Engineer: The target is a gammaproteobacterial acyl-CoA thioester hydrolase: MKSFPLKPRFSETDAMGHINNTSIAVWFETARLEFLTDVFIDKGDGQPNWFMASQTIDYLSENLFGIEVRMDLSVIHIGNTSFKVGCKMYQNDKQTVRASAVLVHVDLATKKPTPIHDRMRAILEQELDADWL
The starting antibody Fv is: VH: QVQLVQSGAEVKKPGASVKVSCKASGYTYTRFAIHWVRQAPGQGLEWMGRINLNSPFKKYAPRLQDRVTMTRDTSTSTVYMELSSLRSEDTAVYYCARALYVGDESKFYWGQGTTVTVSS VL: DVVMTQSPLSLPVTLGQPASISCKSSQSRSEIVSKLFFNWFQQRPGQSPRRLIYEASKRDSGVPDRFSGSGSGTDFTLKISRVEAEDVGVYYCMQNIRSLWTFGQGTRLEIK

Structure prediction before any mutation:
Amino acid sequence: MKSFPLKPRFSETDAMGHINNTSIAVWFETARLEFLTDVFIDKGDGQPNWFMASQTIDYLSENLFGIEVRMDLSVIHIGNTSFKVGCKMYQNDKQTVRASAVLVHVDLATKKPTPIHDRMRAILEQELDADWL
Amino acid sequence: QVQLVQSGAEVKKPGASVKVSCKASGYTYTRFAIHWVRQAPGQGLEWMGRINLNSPFKKYAPRLQDRVTMTRDTSTSTVYMELSSLRSEDTAVYYCARALYVGDESKFYWGQGTTVTVSS
Amino acid sequence: DVVMTQSPLSLPVTLGQPASISCKSSQSRSEIVSKLFFNWFQQRPGQSPRRLIYEASKRDSGVPDRFSGSGSGTDFTLKISRVEAEDVGVYYCMQNIRSLWTFGQGTRLEIK
């Protein structure tokens, strides 16, 4: 698990004064990219090419401007050509969002799914949280 | 060709701080970490921590976390290791190091080392 | 806290004879991870360390084939089939788990 702090921006509020849903999706994307960057650090310049196949975002309570968000990220499943990243977001230790994304390993030339080879799998397994739910 | 070039030798008094630099060159622009390892005279290798050059992550060895600070300057591809409240037992050669893969081949590089002497 | 324990700590060897160095990890989270991120280093007198073996058994570029590594899980071995004068130095095992490096205490190889 890796944790990311984020300070909501005023421009991210909706007409009701809450952080809008599209900004939460951007937060998840940013945190997911930073998470994978660190997970694969020292693993070479030919870093795995991951394409997002799907994501799910459950908005459990409103996120507010002026309160720091903590985003906790983990690997929650590893398949043959894909893996799943989970994210839990908190304000003042209250969970506000539960999100997940399926990322597919692709061959850049063909744009087709390709197996997660042993080294990449071992790296992802170091971040696996079997009890994430 | 990959090089890690460190700053020169330092002599410090107990209680002072030291800041050692490590400049990375010869890379294509990629995401990587620089690790710091020290070796006291006649002793083994001790990992001090790591800092990522192009992301917010760093990690320190638990034994040193209250005295070590690692920073970076991405514009010059340089990282810094600062050790505060120096003691005589901090006398060591300080190395920066980097590991990466090119395809399935692993590469591992060491800086030349920086001697830090802590004496009265 | 992972501890890497090497044995022996001092290894006097006759030229041309084999040498063997053991390294044991106090903990392994996965046998695959333990093997894939396991390394051996050589430090000749007065020099920076140099990696010999990565992924427990793969020789680094320029390393003679008399050096071999094996093991998985918690037990790893470095072997030198025929010791040469240039092999004098200290040998370290290291495990890189989650980008945290843990070194063994070192084995000093000397010629009798």
């Amino acid at each position: 698990m890796k944790s990311f702090p984020l300070k909501p921006r005023f421009s991210e509020t909706d007409a009701m004064g809450h952080i809008n849903n599209t900004s939460i999706a951007v937060w998840f994307e940013t945190a997911r990219l930073e998470f994978l960057t660190d997970v694969f650090i020292d693993k070479g310049d030919g870093q795995p090419n991951w394409f997002m196949a799907s994501q799910t975002i459950d908005y459990l309570s409103e996120n507010l401007f002026g309160i720091e968000v903590r985003m906790d990220l983990s690997v929650i499943h590893i398949g043959n050509t894909s893996f799943k990243v989970g994210c839990k977001m908190y304000q003042n230790d209250k969970q506000t969002v539960r999100a997940s994304a399926v990322l597919v390993h692709v061959d850049l030339a063909t744009k087709k799914p390709t197996p997660i080879h042993d080294r990449m799998r071992a790296i992802l397994e170091q971040e696996l949280d079997a009890d994430w739910l | 060709q990959v090089q890690l070039v460190q700053s020169g030798a330092e002599v410090k008094k107990p209680g002072a701080s030291v800041k050692v630099s490590c400049k990375a060159s010869g890379y294509t622009y990629t995401r990587f970490a620089i690790h710091w390892v020290r070796q006291a005279p006649g002793q083994g290798l001790e990992w001090m921590g790591r800092i990522n050059l192009n992301s917010p992550f760093k990690k320190y060895a638990p034994r040193l976390q209250d005295r070590v600070t690692m920073t970076r300057d991405t514009s010059t591809s340089t990282v810094y290791m600062e050790l505060s409240s120096l003691r005589s037992e901090d006398t060591a050669v300080y190395y920066c190091a980097r590991a990466l893969y090119v395809g399935d081949e692993s590469k591992f590089y060491w800086g030349q080392g920086t001697t830090v002497t802590v004496s009265s | 806290d992972v501890v890497m324990t090497q044995s022996p700590l001092s290894l006097p060897v006759t030229l041309g004879q084999p040498a063997s160095i053991s390294c044991k990890s106090s903990q392994s989270r996965s046998e695959i991870v333990s093997k894939l991120f396991f390394n051996w280093f050589q430090q000749r007198p007065g020099q920076s360390p140099r990696r010999l073996i990565y992924e427990a058994s793969k020789r680094d570029s320029g390393v003679p084939d008399r050096f071999s590594g094996s093991g998985s899980g918690t037990d790893f071995t470095l072997k030198i089939s025929r010791v040469e004068a240039e092999d004098v130095g200290v040998y370290y095992c290291m495990q890189n788990i989650r980008s945290l490096w843990t070194f063994g205490q070192g084995t000093r190889l000397e010629i009798k």
How does it sit?

Analyst: All structures and outcomes here come from computation, not experiment. Numbering is sequential along each chain, with H: and L: marking the antibody's heavy and light chains; unprefixed residues are the target's.

The Fv spans two helical stretches. On one, H:Arg50 forms a salt bridge with Asp38, H:Asn52 hydrogen-bonds to it, and H:Phe57 lies against it and Glu34. H:Ala33 meets Ile41, and H:His35 hydrogen-bonds to Asp42. On the other, L:Phe37 covers Ala122 and Ile123, while L:Arg98 engages Gln126 and Glu127. H:Tyr101 reaches both stretches, at Lys43 and Arg119.

Engineer: What happens with leucine in place of both H:Phe57 and L:Phe37?

Analyst: Predicted binding is far weaker. No reliable pose emerges, but leucine plausibly cannot replace the broad rings resting on the helices. Either substitution could be responsible.

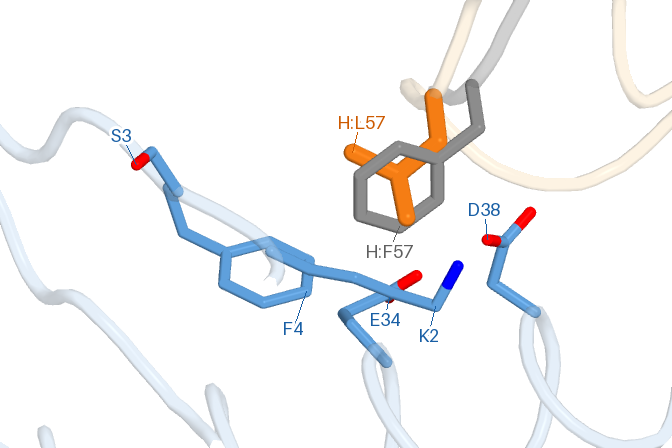
Leucine in place of H:Phe57 near Phe4, Glu34 and Asp38, with the old side chain gray, the new orange and target residues blue. Only one of the repeated predictions is pictured each time, with dashes for its possible hydrogen bonds; some don't hold up in repeat predictions, and the text doesn't count them.

Engineer: And tyrosine in place of H:Phe32, with tryptophan in place of H:His35?

Analyst: That candidate is inferior by the score, and its placement is uncertain. H:Phe32 only grazes Ile41, whereas H:His35 has a hydrogen bond to Asp42 that bulky tryptophan may disrupt.

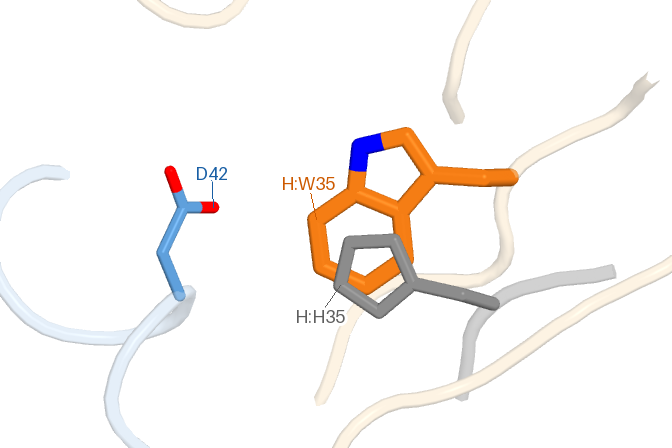
Tryptophan in place of H:His35, beside Asp42.

Engineer: What about histidine in place of both H:Tyr101 and L:Arg98?

Analyst: Predicted binding is about unchanged, so the parent sequence stays. Both histidines preserve the earlier packing. H:His101 adds a backbone hydrogen bond with Asp45, while L:His98 trades the Glu127 salt bridge for a hydrogen bond. Elsewhere L:Glu55 pairs with Arg119, so gains and losses may cancel.

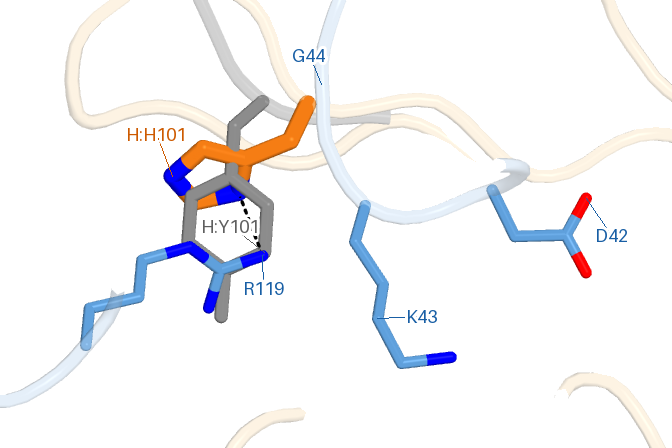
Histidine in place of H:Tyr101, near Lys43 and Arg119.

Engineer: How about valine in place of H:Leu100 and aspartate in place of L:Asn96?

Analyst: The pair is predicted to stabilize the complex, and this becomes the parent sequence. Where asparagine hardly reaches Lys43, L:Asp96 forms a salt bridge, plus a backbone hydrogen bond to Gln126. H:Val100 makes no lasting contact. The new charge pair is a likely explanation, though the substitutions are not separated.

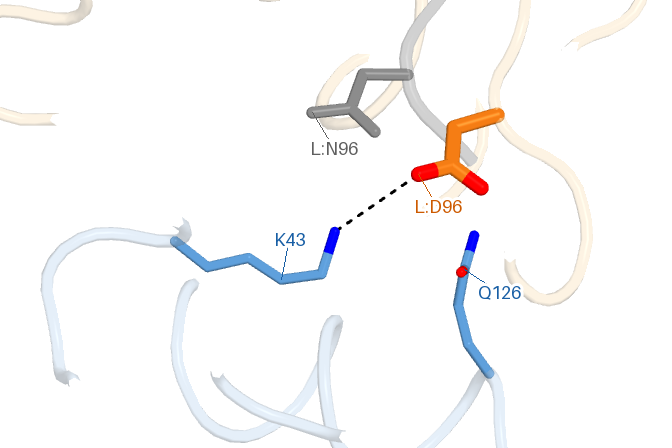
Aspartate in place of L:Asn96, with Lys43 and Gln126.

Engineer: What comes of tyrosine in place of L:Phe37 and isoleucine in place of L:Glu55?

Analyst: The candidate is roughly level by the score and is not kept. Tyrosine hydrogen-bonds to the Lys43 backbone but leaves Ala122, Ile123 and Gln126, and isoleucine gives up the Arg119 salt bridge. New backbone hydrogen bonds from H:Tyr101 and H:Gly103 may compensate.

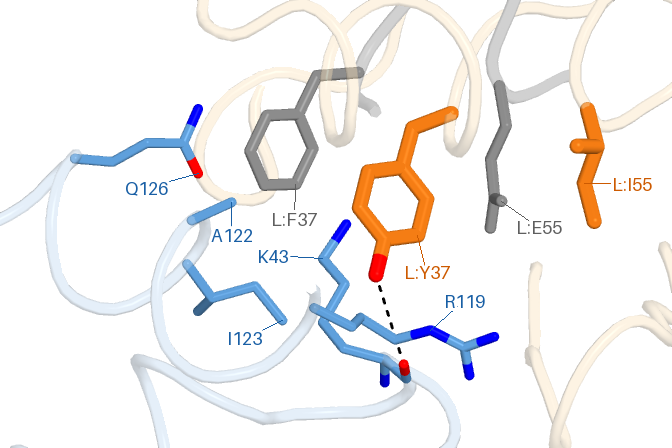
Tyrosine in place of L:Phe37 and isoleucine in place of L:Glu55, near Lys43, Arg119 and Ile123.

Engineer: Take leucine in place of H:Ala33, asparagine in place of H:Pro56 and histidine in place of L:Asp96.

Analyst: Predicted binding is much weaker, with no dependable pose. Histidine removes the charge facing Lys43, leucine may crowd the spot where the H:Ala33 backbone bonds to Asp42, and losing proline may loosen the loop by Glu34.

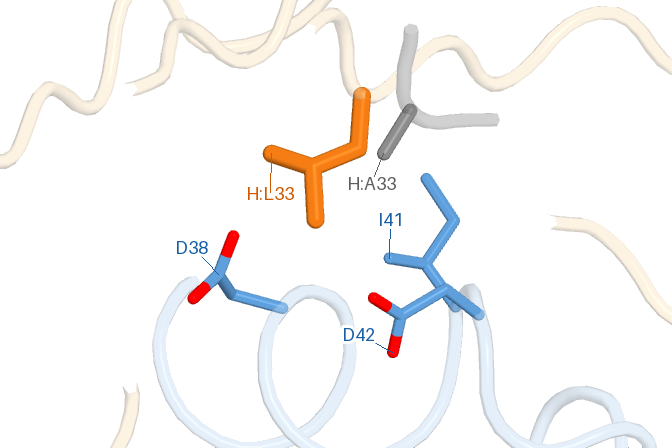
Leucine in place of H:Ala33, near Asp38, Ile41 and Asp42.

Engineer: And glycine in place of H:Arg50, with histidine in place of H:Asn52?

Analyst: These are predicted to destabilize the complex greatly. The candidate cannot be placed with confidence. Both original side chains bond to Asp38, so a reasonable inference is that this carboxylate loses its partners.

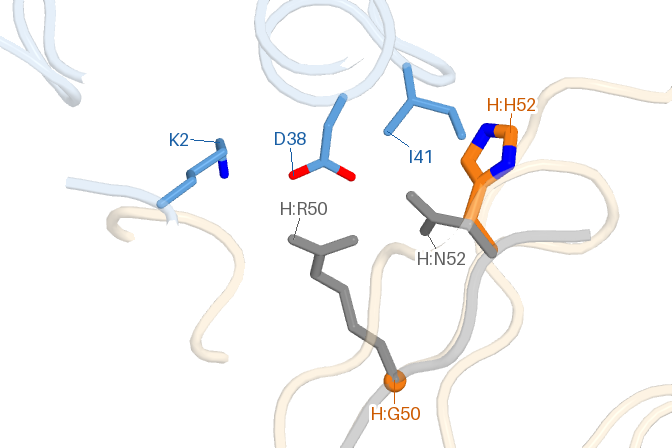
Glycine in place of H:Arg50 and histidine in place of H:Asn52, overlaid on the earlier design's pose near Lys2, Asp38 and Ile41.

Engineer: What of threonine in place of H:Phe57 and isoleucine in place of L:Arg98?

Analyst: Predicted binding is weaker. In the parent sequence the ring touches Lys2, Phe4, Glu34, Phe35 and Asp38. Threonine keeps Asp38 and hydrogen-bonds to Glu34, which apparently does not repay the lost packing. The light-chain position is marginal both before and after.

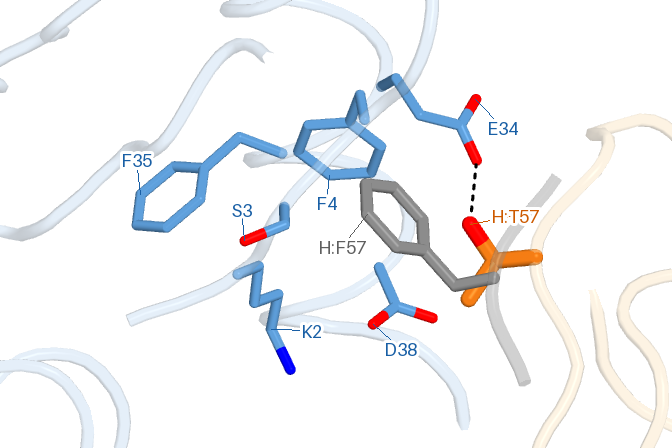
Threonine in place of H:Phe57, among Lys2, Phe4, Glu34, Phe35 and Asp38.

Engineer: Consider phenylalanine in place of H:Arg31, leucine in place of H:Arg50 and histidine in place of H:Ala99.

Analyst: By the score this is far inferior, and its pose is unresolved. The arginines form salt bridges with Glu34 and Asp38 respectively, and hydrophobic replacements probably suit that acidic face poorly. The effect of histidine near Asp42 is unclear.

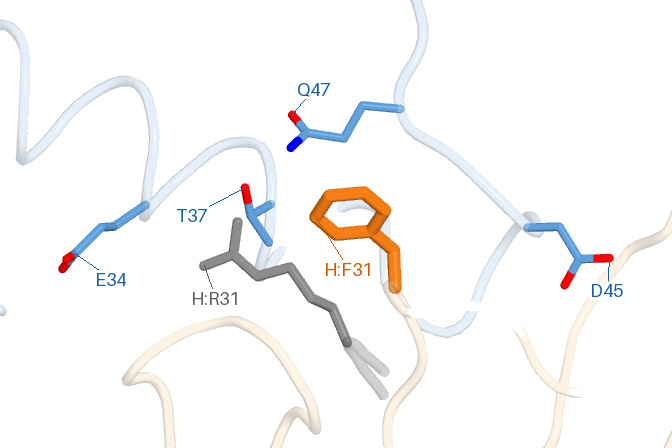
Phenylalanine in place of H:Arg31, with Glu34, Thr37, Asp45 and Gln47.

Engineer: How do tyrosine in place of L:Arg29 and leucine in place of L:Ile32 fare?

Analyst: Predicted binding is stronger, and both enter the parent sequence. Leucine keeps the Asp118 contact and also reaches Ala122, perhaps because its branching fits the helix better. L:Tyr29 has no persistent contact and L:Phe37 slips off Gln126, so the contacts explain the gain only partly.

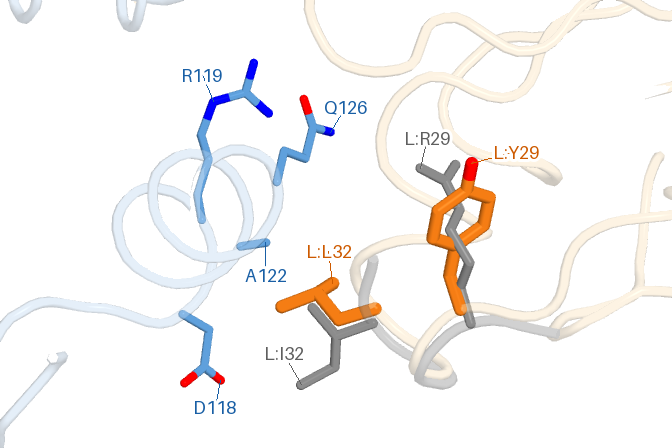
Tyrosine in place of L:Arg29 and leucine in place of L:Ile32, with Asp118, Ala122 and Gln126.

Engineer: What about phenylalanine in place of H:Asn52 and tyrosine in place of H:Gly103?

Analyst: The pair is predicted to destabilize the complex severely. Phenylalanine touches Asp38 and Ile41 but cannot donate asparagine's hydrogen bond. The glycine's backbone bond to Asp45 also disappears, and H:Phe57 loses Lys2 and Phe35.

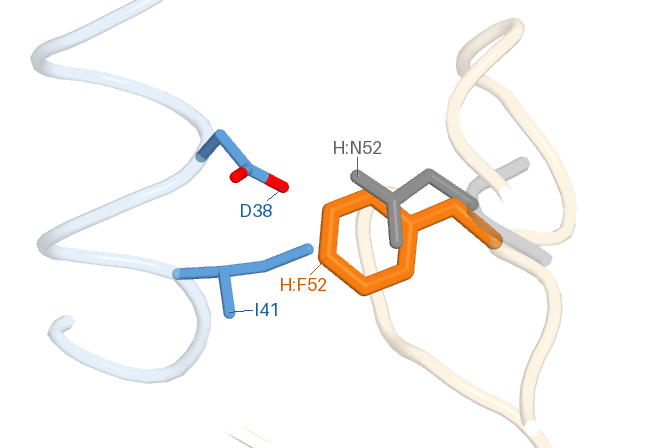
Phenylalanine in place of H:Asn52, beside Asp38 and Ile41.

Engineer: And leucine in place of H:Asn52, with serine in place of L:Ile97?

Analyst: That is far inferior by the score. Leucine retains Ile41 but loses the Asp38 hydrogen bond, and the links from H:Arg31 to Glu34 and H:Ala33 to Asp42 go too. Serine, like isoleucine, merely brushes Gln126, which suggests the asparagine is the costlier loss.

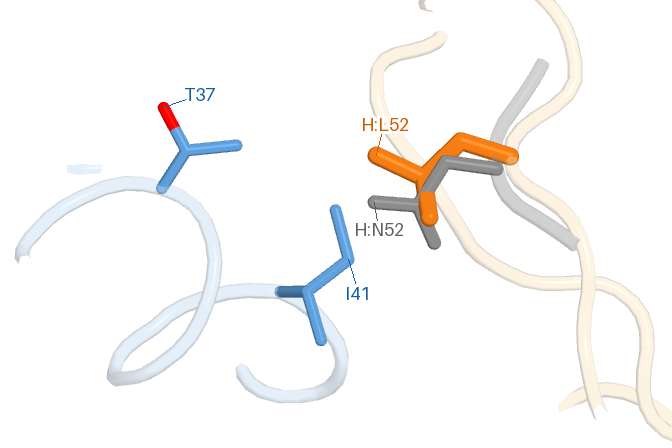
Leucine in place of H:Asn52 near Thr37 and Ile41, with the old binder overlaid on the new pose.

Engineer: What follows from isoleucine in place of H:Pro56, phenylalanine in place of H:Ala99 and lysine in place of L:Arg98?

Analyst: This candidate is superior by the score and becomes the parent sequence. Phenylalanine rests against Asp42, which alanine scarcely reaches, possibly filling a gap. Isoleucine keeps Phe4 but not Glu34, and lysine keeps Gln126 but not Glu127. L:Val33 and L:Leu36 gain contacts along the helix from Asp118 to Gln126, while H:Arg31 loses its salt bridge. No single substitution can take the credit.

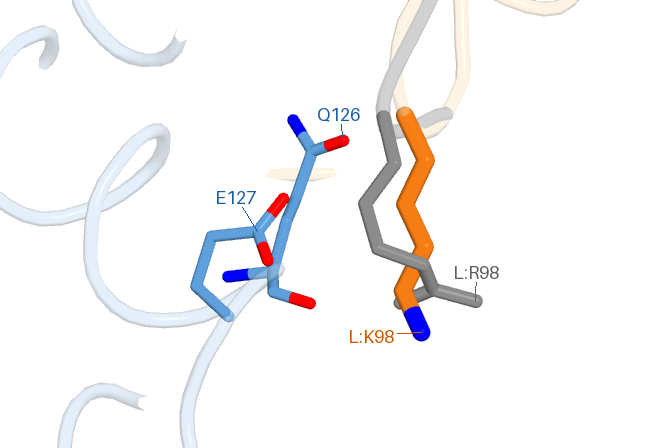
Lysine in place of L:Arg98, beside Gln126 and Glu127.

Engineer: How about leucine in place of H:Arg50 and glutamine in place of H:Tyr101?

Analyst: Predicted binding is far weaker. Leucine settles against Ile41, and Asp38 loses both its salt bridge and its hydrogen bond from H:Asn52. Glutamine still touches Arg119 but lacks tyrosine's Lys43 packing and hydrogen bonds with Asp42 and Arg119. Both losses may matter.

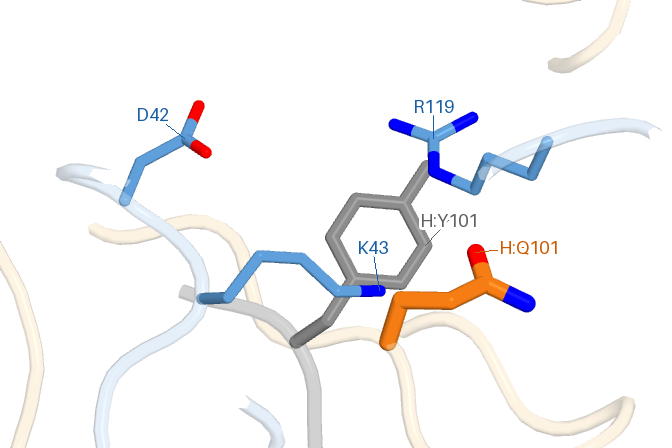
Glutamine in place of H:Tyr101, with Asp42, Lys43 and Arg119.

Engineer: And alanine in place of H:Phe99 with asparagine in place of L:Asp96, restoring the starting residues?

Analyst: That is predicted to destabilize the complex. Alanine gives up the Asp42 packing, and L:Leu36 and L:Phe37 lose contacts around Arg119. In this parent sequence L:Asp96 no longer bridges to Lys43, and asparagine gains a hydrogen bond to Asp42, so the missing ring seems the likelier cause.

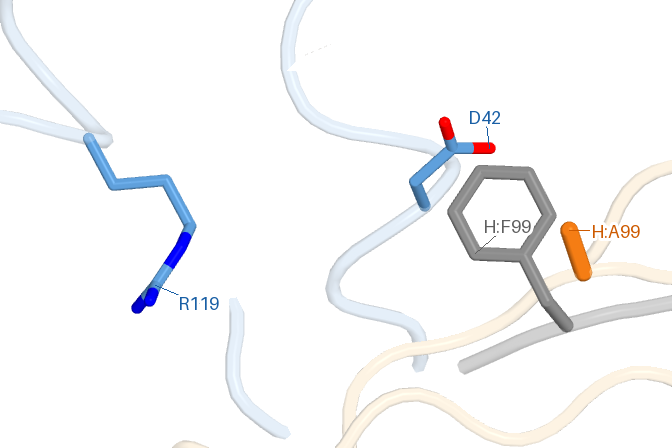
Alanine in place of H:Phe99, with Asp42 and Arg119.

Engineer: Which design is best overall?

Analyst: The current parent sequence, which is far superior to the start by the score and has a confidently predicted interface. It carries H:Ile56, H:Phe99, H:Val100, L:Tyr29, L:Leu32, L:Asp96 and L:Lys98: VH: QVQLVQSGAEVKKPGASVKVSCKASGYTYTRFAIHWVRQAPGQGLEWMGRINLNSIFKKYAPRLQDRVTMTRDTSTSTVYMELSSLRSEDTAVYYCARFVYVGDESKFYWGQGTTVTVSS VL: DVVMTQSPLSLPVTLGQPASISCKSSQSYSELVSKLFFNWFQQRPGQSPRRLIYEASKRDSGVPDRFSGSGSGTDFTLKISRVEAEDVGVYYCMQDIKSLWTFGQGTRLEIK

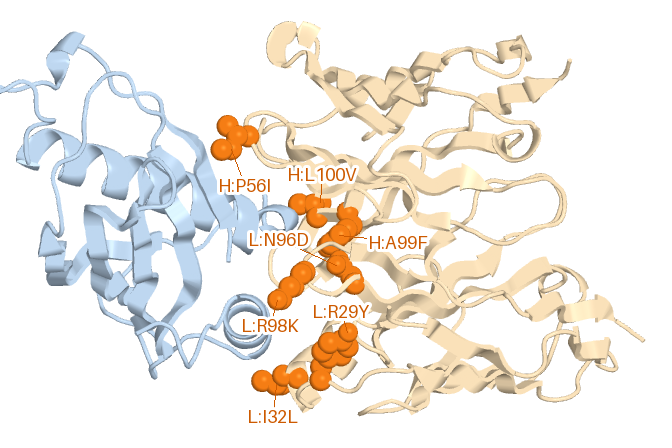
The whole final complex, with the target pale blue, the binder pale orange and side chains that differ from the start as orange spheres.

Engineer: So what does this target want from a binder?

Analyst: Since substitutions come in groups, the lessons are inferences. The predictions favor polar partners for Asp38: positive H:Arg50 and a compact hydrogen-bond donor, H:Asn52. Around them they favor rings, with H:Phe57 over Phe4 and Glu34, H:Phe99 against Asp42, and H:Tyr101 across Lys43 and Arg119, where histidine also seems tolerated.

Along the other helix they favor hydrophobic packing from L:Leu32, L:Val33, L:Leu36 and an aromatic such as L:Phe37, with L:Lys98 hydrogen-bonding to Gln126. Acidic L:Asp96 may help, though its salt bridge does not persist. They disfavor shrinking the rings to nonaromatic side chains, adding bulk at H:Ala33 or H:His35 and, most consistently, replacing the partners of Asp38.